The site to be covered on this bacterial four helix bundle protein poses a mixed chemical problem. Leucines lie among arginines and acidic residues, on helices and a neighbouring N-terminal loop, so a binder has to bury greasy surface without stranding charged groups away from water.

Target sequence: MIAPTTHRDLLAWAEAMTLVEVVYRDTAGFPKEETYGLVSQIRRAAVSVPSNIAEGAARNSSREWVQFLGITCGSLAELDTQLELAIRLGFLKADAPAVNQMHRVGRLVRLLRKSLKIRSDEKK

Starting nanobody (VHH) sequence: EVQLVESGGGLVQPGGSLRLSCAASGFTFSSYAMSWVRQAPGKGLEWIGRIYTDGLIIYNPSLESLVTISRDNSKNTLYLQMNSLRAEDTATYYCARASEGALLYGTRGMDYWGQGTTVTVSS

Modelled complex:
Amino acid sequence: MIAPTTHRDLLAWAEAMTLVEVVYRDTAGFPKEETYGLVSQIRRAAVSVPSNIAEGAARNSSREWVQFLGITCGSLAELDTQLELAIRLGFLKADAPAVNQMHRVGRLVRLLRKSLKIRSDEKK
Amino acid sequence: EVQLVESGGGLVQPGGSLRLSCAASGFTFSSYAMSWVRQAPGKGLEWIGRIYTDGLIIYNPSLESLVTISRDNSKNTLYLQMNSLRAEDTATYYCARASEGALLYGTRGMDYWGQGTTVTVSS
């Protein structure tokens, strides 16, 4: 009988906030001509991750929460693509902290989705 | 019928090491996240860390340099390795099964707890 009181109680949200911090740090040294290009796109995708987790947690329905976690997975896939572009262009190392943190968040989001889908299926 | 039984506690000198075990029965161990939690005498519960079914481990940041969590699904056993022990690590150590542990920080979301094993760090 444990109910989350806010998204701040979620491991996935906390790790996603760290992801944003790390992404901002890792993109700070990108070429200035990318400020309104790849840097802007990467940072937007990163910020949407904890934002969508928080929005899902604010819902009272497991079904709605699963939908927002699906959106979160989409933002992670976008970020993954953009970080790989940065690596191929030489702006970022393949073992950069942002890459590692993105994978950690992805694992937590998948675990959260799985947990919520199990509860939704039990309702039938 | 879910049972969690901790063992390996005892008296250890400062600077020493100790490995705790938690034997699980009555459920599919490999399908659950598992946690270690401790309680020093007269204090509240302090979460140590959680290990997930895919091998991801999240530690309490204040303890992560001191502890290592592992699991052996073939033996239905959770482990806690503690090194460089100090007097303030004296506590009862519990293992717990996470019913919603993948979702929540700390000691919330745990549905079954062991009875604990006591570790005393004293010269």

Numbering runs sequentially along each chain and follows no antibody scheme. Each round is compared with the baseline, the best design up to that point. All structures and outcomes here are computed predictions, with no experimental testing behind them.

## Round 1: D54T

This replacement exchanges the acidic Asp54 in the binder's CDR2 for a small, neutral side chain. The starting design cannot be placed reliably on the target, so its contacts are unknown. Predicted affinity decreases. The variant has no dependable placement either, and any role for the lost charge remains a guess.

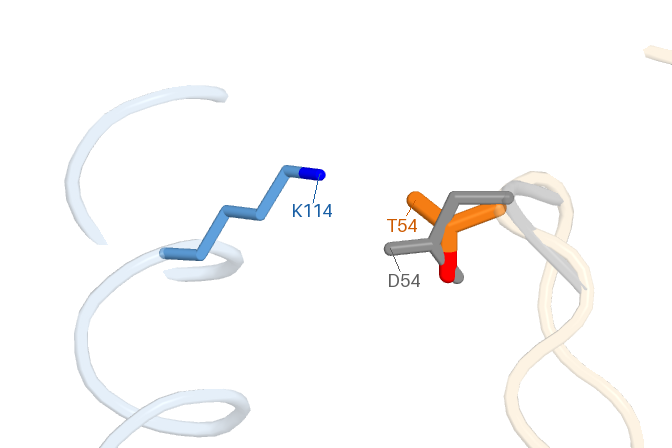
D54T near target Lys114, with the old side chain in gray, the new one in orange and target residues in blue. The close-ups each come from a single predicted structure, whose polar contacts are dashed; the text follows the consensus of the predictions, so the two can differ.

## Round 2: D54T and Y105A

The same threonine is paired with Y105A, which cuts a CDR3 tyrosine of unknown contacts back to a methyl group. The pair is predicted to be damaging. No clear binding mode emerges, and since D54T is unfavorable alone, the alanine's own effect cannot be read.

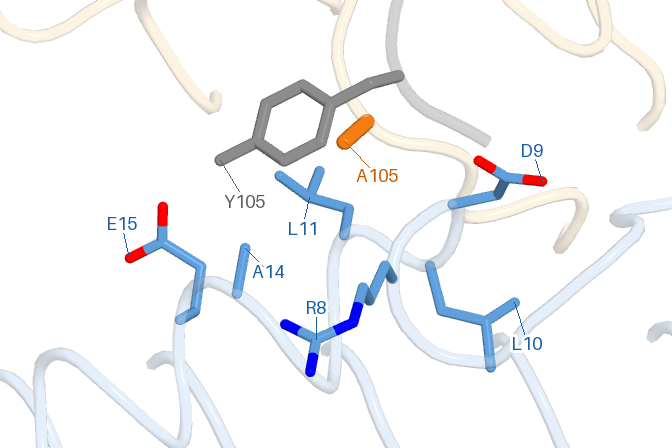
Y105A with target Arg8, Asp9, Leu10, Leu11, Ala14 and Glu15.

## Round 3: L56Y

Leu56 in CDR2, also without assignable partners, becomes a larger aromatic residue tipped with a hydroxyl. Predicted affinity falls. The complex is still too uncertain to show whether bulk or polarity is responsible.

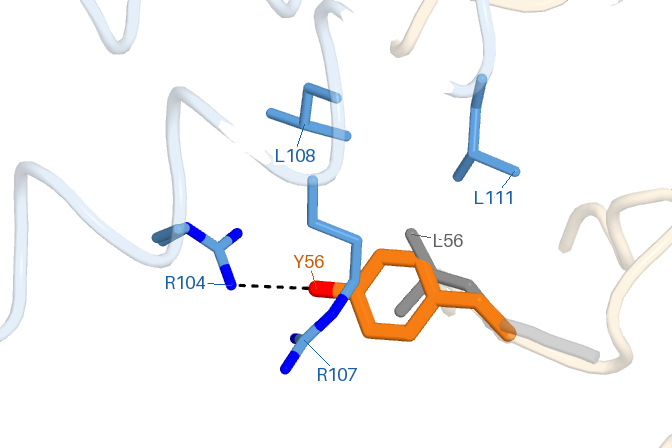
L56Y beside target Arg104, Arg107, Leu108 and Leu111.

## Round 4: R50I and L56D

Two CDR2 replacements make the still unplaced binder more negative, one removing an arginine and the other adding an aspartate. Together they are predicted to be damaging. Without a trustworthy structure, the result has no explanation in contacts, and either change could be at fault.

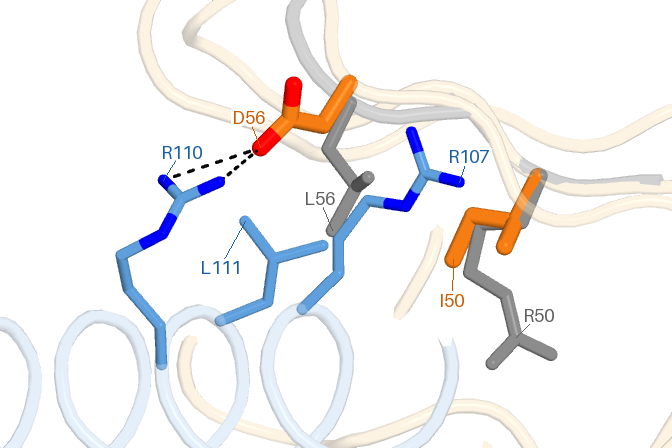
R50I and L56D, shown with target Arg107, Arg110 and Leu111.

## Round 5: E100I

In CDR3, Glu100, whose partners are undefined, gives way to a branched hydrocarbon. The replacement is predicted to be tolerated, with no real gain, so the starting design remains the baseline. Ile100 only grazes target Ile2, Ser115 and Arg119, probably burying too little surface to matter.

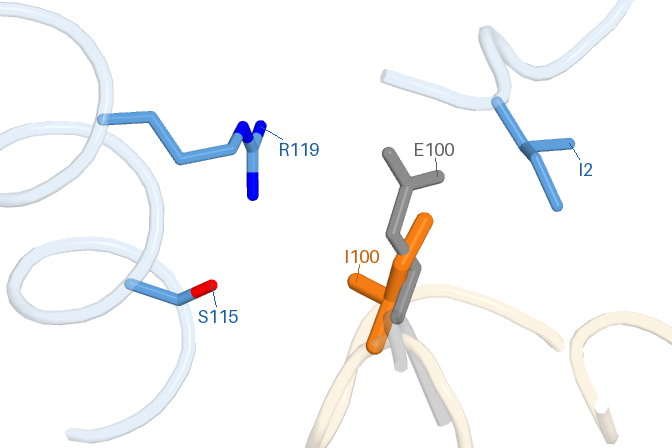
E100I with target Ile2, Ser115 and Arg119.

## Round 6: R108N

The binder's Arg108, a long cationic CDR3 residue with no established contacts, becomes a shorter, neutral asparagine. Predicted affinity decreases. Losing an electrostatic attraction is one possibility, but the variant's position is too uncertain to confirm it.

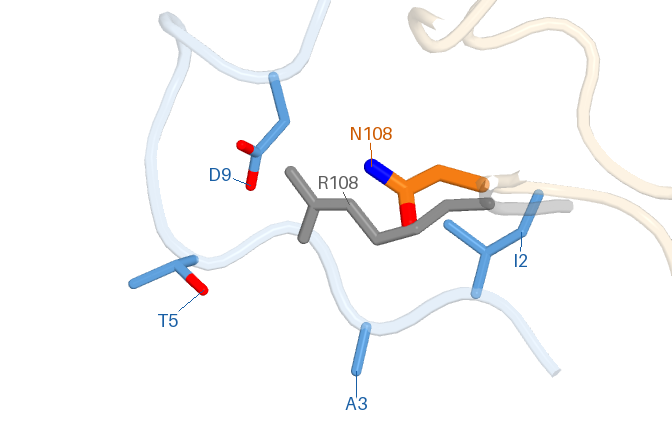
R108N near target Ile2, Ala3, Thr5 and Asp9.

## Round 7: D54W

Binder Asp54, its surroundings still unresolved, is replaced by bulky tryptophan. This is predicted to be damaging, and again no reliable complex results. With both a small and a large neutral residue faring worse, the carboxylate itself may be useful here.

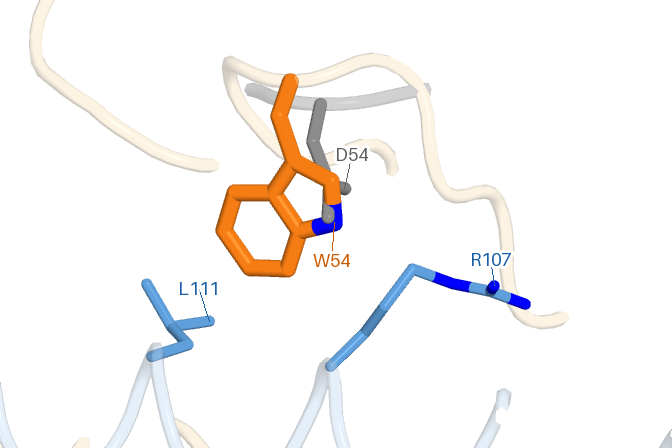
D54W next to target Arg107 and Leu111.

## Round 8: Y52F and Y105V

Two binder tyrosines with unknown contacts change together: Tyr52 in CDR2 loses its hydroxyl, and Tyr105 in CDR3 shrinks to valine. Predicted affinity increases greatly, and this variant becomes the baseline.

The binder now has a defined position. Phe52 rests against target Leu108 and Leu111, while Val105 lies along target Asp9, Leu10 and Leu11 and makes a backbone-to-backbone hydrogen bond with Asp9. Plausibly, phenylalanine avoids burying a hydroxyl among leucines, and beta-branched valine favors the extended shape that backbone pairing needs. Neither replacement is tested alone, so the credit belongs to the pair.

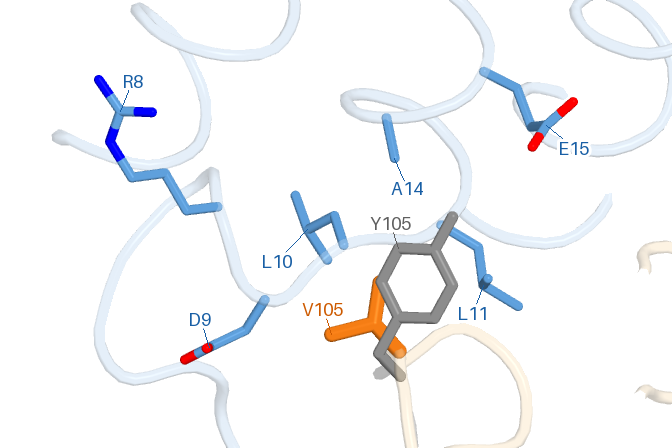
Y105V alongside target Arg8, Asp9, Leu10, Leu11, Ala14 and Glu15.

## Round 9: F52N and G55R

In CDR2, Phe52, which covers target Leu108 and Leu111, becomes asparagine, and Gly55, just in reach of target Arg107, becomes arginine. Predicted affinity drops sharply. The defined binding mode disappears. Uncovering the leucines could explain this, as could placing one arginine near another or losing glycine's backbone freedom.

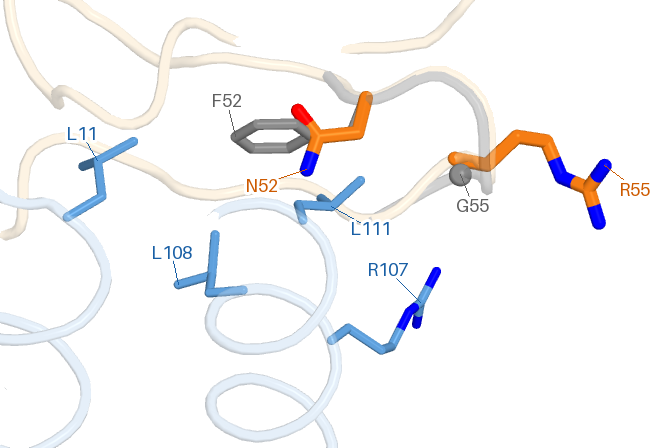
F52N and G55R with target Leu11, Arg107, Leu108 and Leu111.

## Round 10: L56E

Binder Leu56, nestled against target Arg104, Arg107 and Leu108, is changed to glutamate. The replacement is predicted to be severely damaging, and the binder can no longer be placed reliably. An acid might seem a natural partner for arginines, but their side chains also have hydrocarbon stems. Leucine probably uses those stems and the adjacent target leucine as a nonpolar surface, where a carboxylate would pay heavily for shedding water.

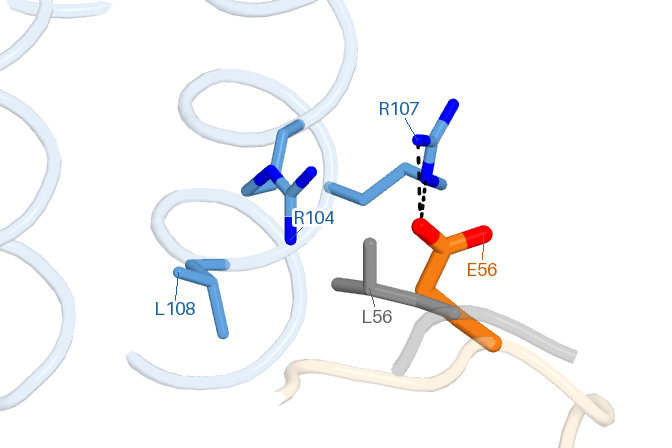
L56E among target Arg104, Arg107 and Leu108.

## Round 11: A102G

Ala102 in CDR3, which only brushes target Leu11, loses its methyl group. This is predicted to be advantageous and is carried into the baseline. Gly102 has the same marginal contact, so the contacts do not explain the gain. Glycine may let the loop adopt a less strained backbone shape.

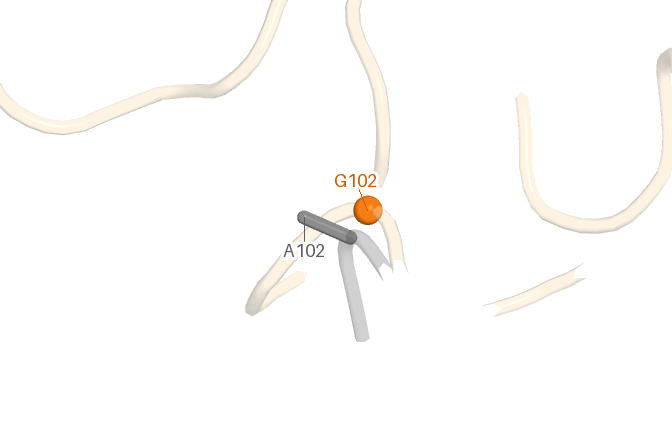
A102G, with no target residue close enough to be drawn.

## Round 12: L56F and R108P

Binder Leu56, now touching target Arg107 and Leu108, becomes phenylalanine, while binder Arg108, which lies against target Asp9 in a salt bridge, becomes proline. A large decrease in predicted affinity follows, with no dependable complex. Proline removes the charge and restricts the CDR3 backbone, which makes it a suspect, though this round alone cannot separate the two changes.

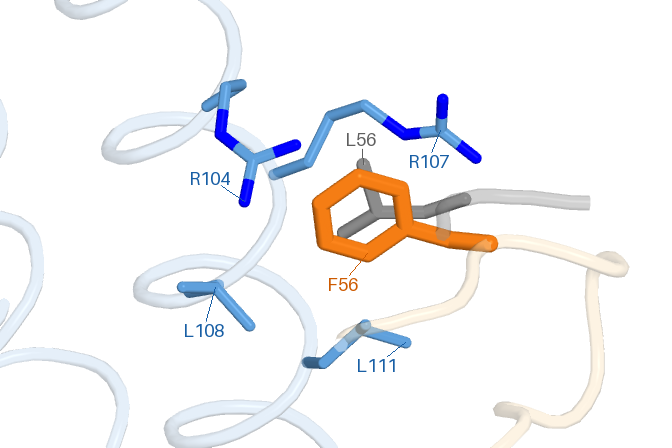
L56F with target Arg104, Arg107, Leu108 and Leu111.

## Round 13: I58A

Ile58 in CDR2 sits among target Leu11, Glu15, Arg104 and Leu108 and is trimmed to alanine. Predicted affinity decreases. Ala58 scarcely reaches Glu15 and Arg104 and leaves both leucines, and binder Val105 loses target Leu10.

Elsewhere, the backbone of binder Ile57 gains a hydrogen bond to target Arg104, and binder Glu100 approaches the like-charged target Glu122. The lost packing, perhaps with that repulsion, seems to outweigh the new bond.

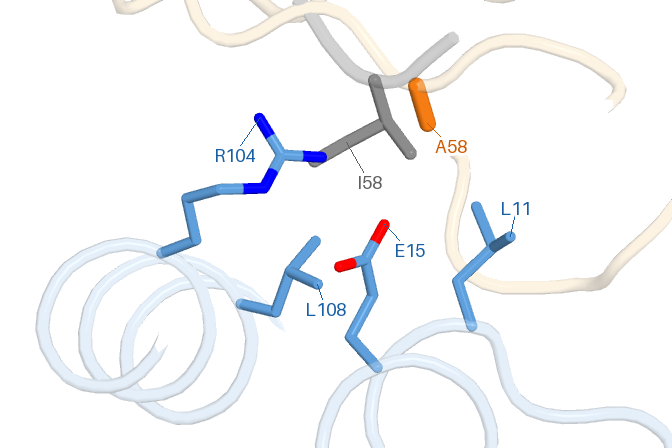
I58A facing target Leu11, Glu15, Arg104 and Leu108.

## Round 14: I58W

The same Ile58, with the same neighbours, is enlarged to tryptophan. This is predicted to be strongly damaging. Trp58 contacts target Leu11 and hydrogen-bonds to Glu15 while lying against it, but gives up Arg104 and Leu108. Binder Val105 again loses target Leu10. Taken with the alanine result, this suggests a space sized for a medium side chain, where an extra hydrogen bond cannot make up for poor fit.

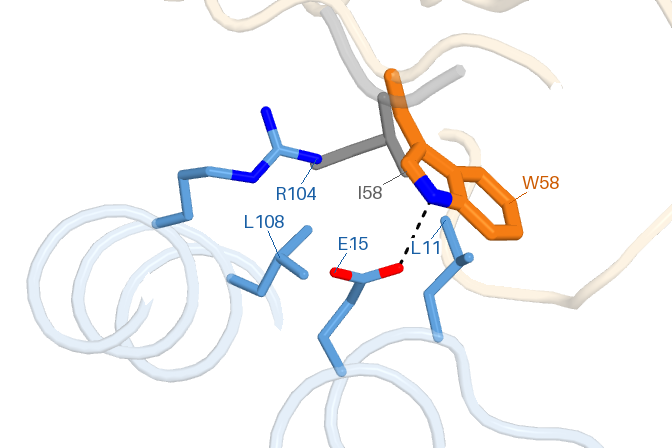
I58W facing target Leu11, Glu15, Arg104 and Leu108.

## Round 15: F52D and L56V

Binder Phe52, now spanning target Leu11, Leu108 and Leu111, becomes aspartate, and binder Leu56, against target Arg107 and Leu108, shortens to valine. Predicted affinity decreases steeply, and the binder's placement becomes uncertain. A charge among leucines is the likelier cause, although valine's shorter reach may contribute. Both polar replacements of Phe52 come with a second change, so the case against them is indirect.

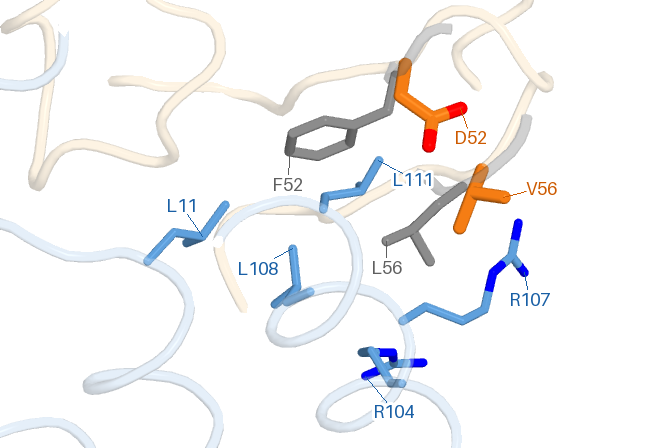
F52D and L56V with target Leu11, Arg104, Arg107, Leu108 and Leu111.

## Round 16: L56F

Here phenylalanine is the sole change, replacing the binder's Leu56 beside target Arg107 and Leu108. Predicted affinity is essentially unchanged, and the baseline keeps leucine. Phe56 retains both contacts and adds target Arg104, while binder Phe52 loses target Leu11, so gain and loss may cancel.

This points to R108P as the main problem in round 12. It also suggests that tyrosine's hydroxyl is the liability in round 3, although that comparison uses a different baseline.

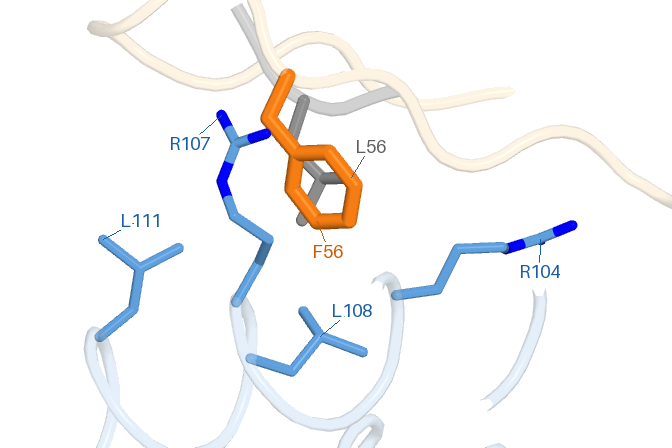
L56F beside target Arg104, Arg107, Leu108 and Leu111.

## Round 17: L103F

Leu103 in CDR3 contacts target Ile2, Leu111 and Leu112, and its backbone hydrogen-bonds to that of target Leu11. With phenylalanine in its place, predicted affinity increases, and the variant becomes the baseline. Phe103 keeps all those interactions and also reaches target Leu108 and Ser115. The larger ring probably fills this mostly hydrophobic space more completely without disturbing the backbone pairing.

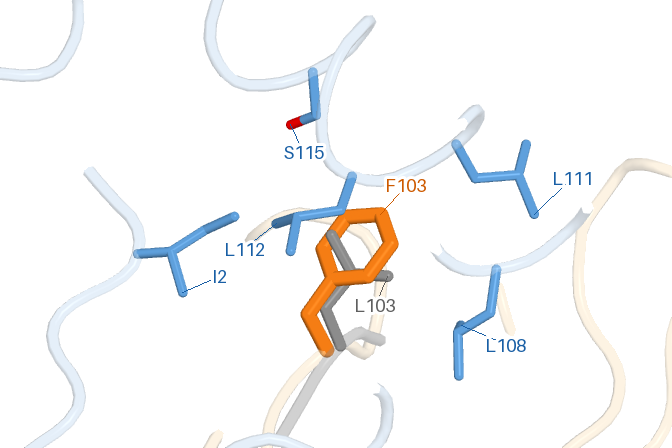
L103F among target Ile2, Leu108, Leu111, Leu112 and Ser115.

## Round 18: G102R

Binder Gly102, in only faint contact with target Leu11, becomes arginine. The replacement is predicted to be damaging, so glycine stays. Arg102 reaches target Thr5 and Trp65, binder Leu56 picks up target Leu111, and the backbone of binder Gly101 hydrogen-bonds to target Ser115.

However, binder Glu100 loses its packing and hydrogen bond with target Met1 and its salt bridge with target Arg119. The loop appears to rearrange around the new side chain at a net cost, consistent with a preference for glycine here.

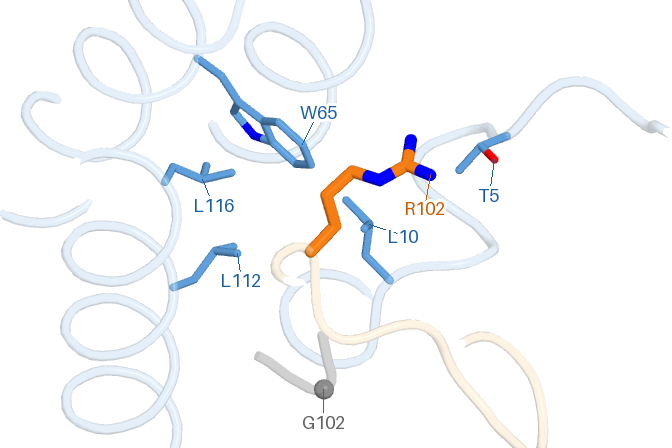
G102R with target Thr5, Leu10, Trp65, Leu112 and Leu116.

## What the predictions favor

The best design is the one from round 17, carrying Y52F, A102G, L103F and Y105V. Its predicted affinity is far above that of the start, and its interface is modelled with confidence.

Final sequence: EVQLVESGGGLVQPGGSLRLSCAASGFTFSSYAMSWVRQAPGKGLEWIGRIFTDGLIIYNPSLESLVTISRDNSKNTLYLQMNSLRAEDTATYYCARASEGGFLVGTRGMDYWGQGTTVTVSS

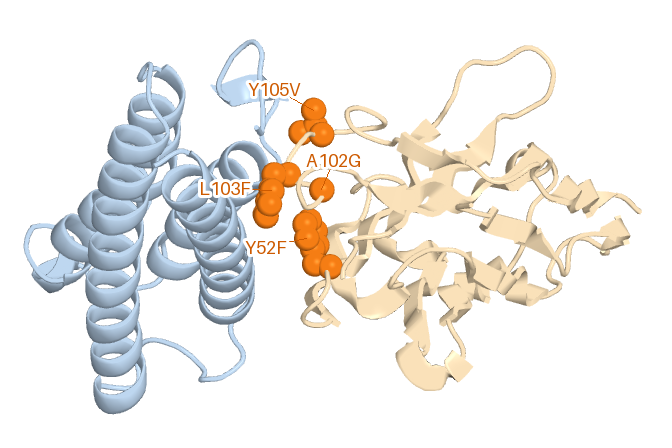
The whole final complex, with the target in pale blue, the binder in pale orange and the side chains that differ from the start as orange spheres.

The predictions favor a hydrophobic centre of well-fitted side chains. Phenylalanines at binder positions 52 and 103 together cover target Leu11, Leu108, Leu111 and Leu112. Position 56 suits leucine or phenylalanine, position 58 prefers isoleucine to much smaller or larger residues, and compact Val105 lies along the target's N-terminal stretch. The backbones of binder Phe103 and Val105 pair with target Leu11 and Asp9, perhaps helped by glycine at 102.

Around that centre, the modelled binder places charges where they have partners: its Asp54 with target Arg107, its Glu100 with target Arg119, and its Arg108 with target Asp9. Glu100 has the weakest case, since isoleucine is tolerated there in the starting design.

The predictions argue against an acid at 56, against removing the charges at 54 or 108, against adding a side chain at 102 and, less directly, against polar residues at 52. They also discourage gaining a new hydrogen bond at the price of packing or salt bridges already in place.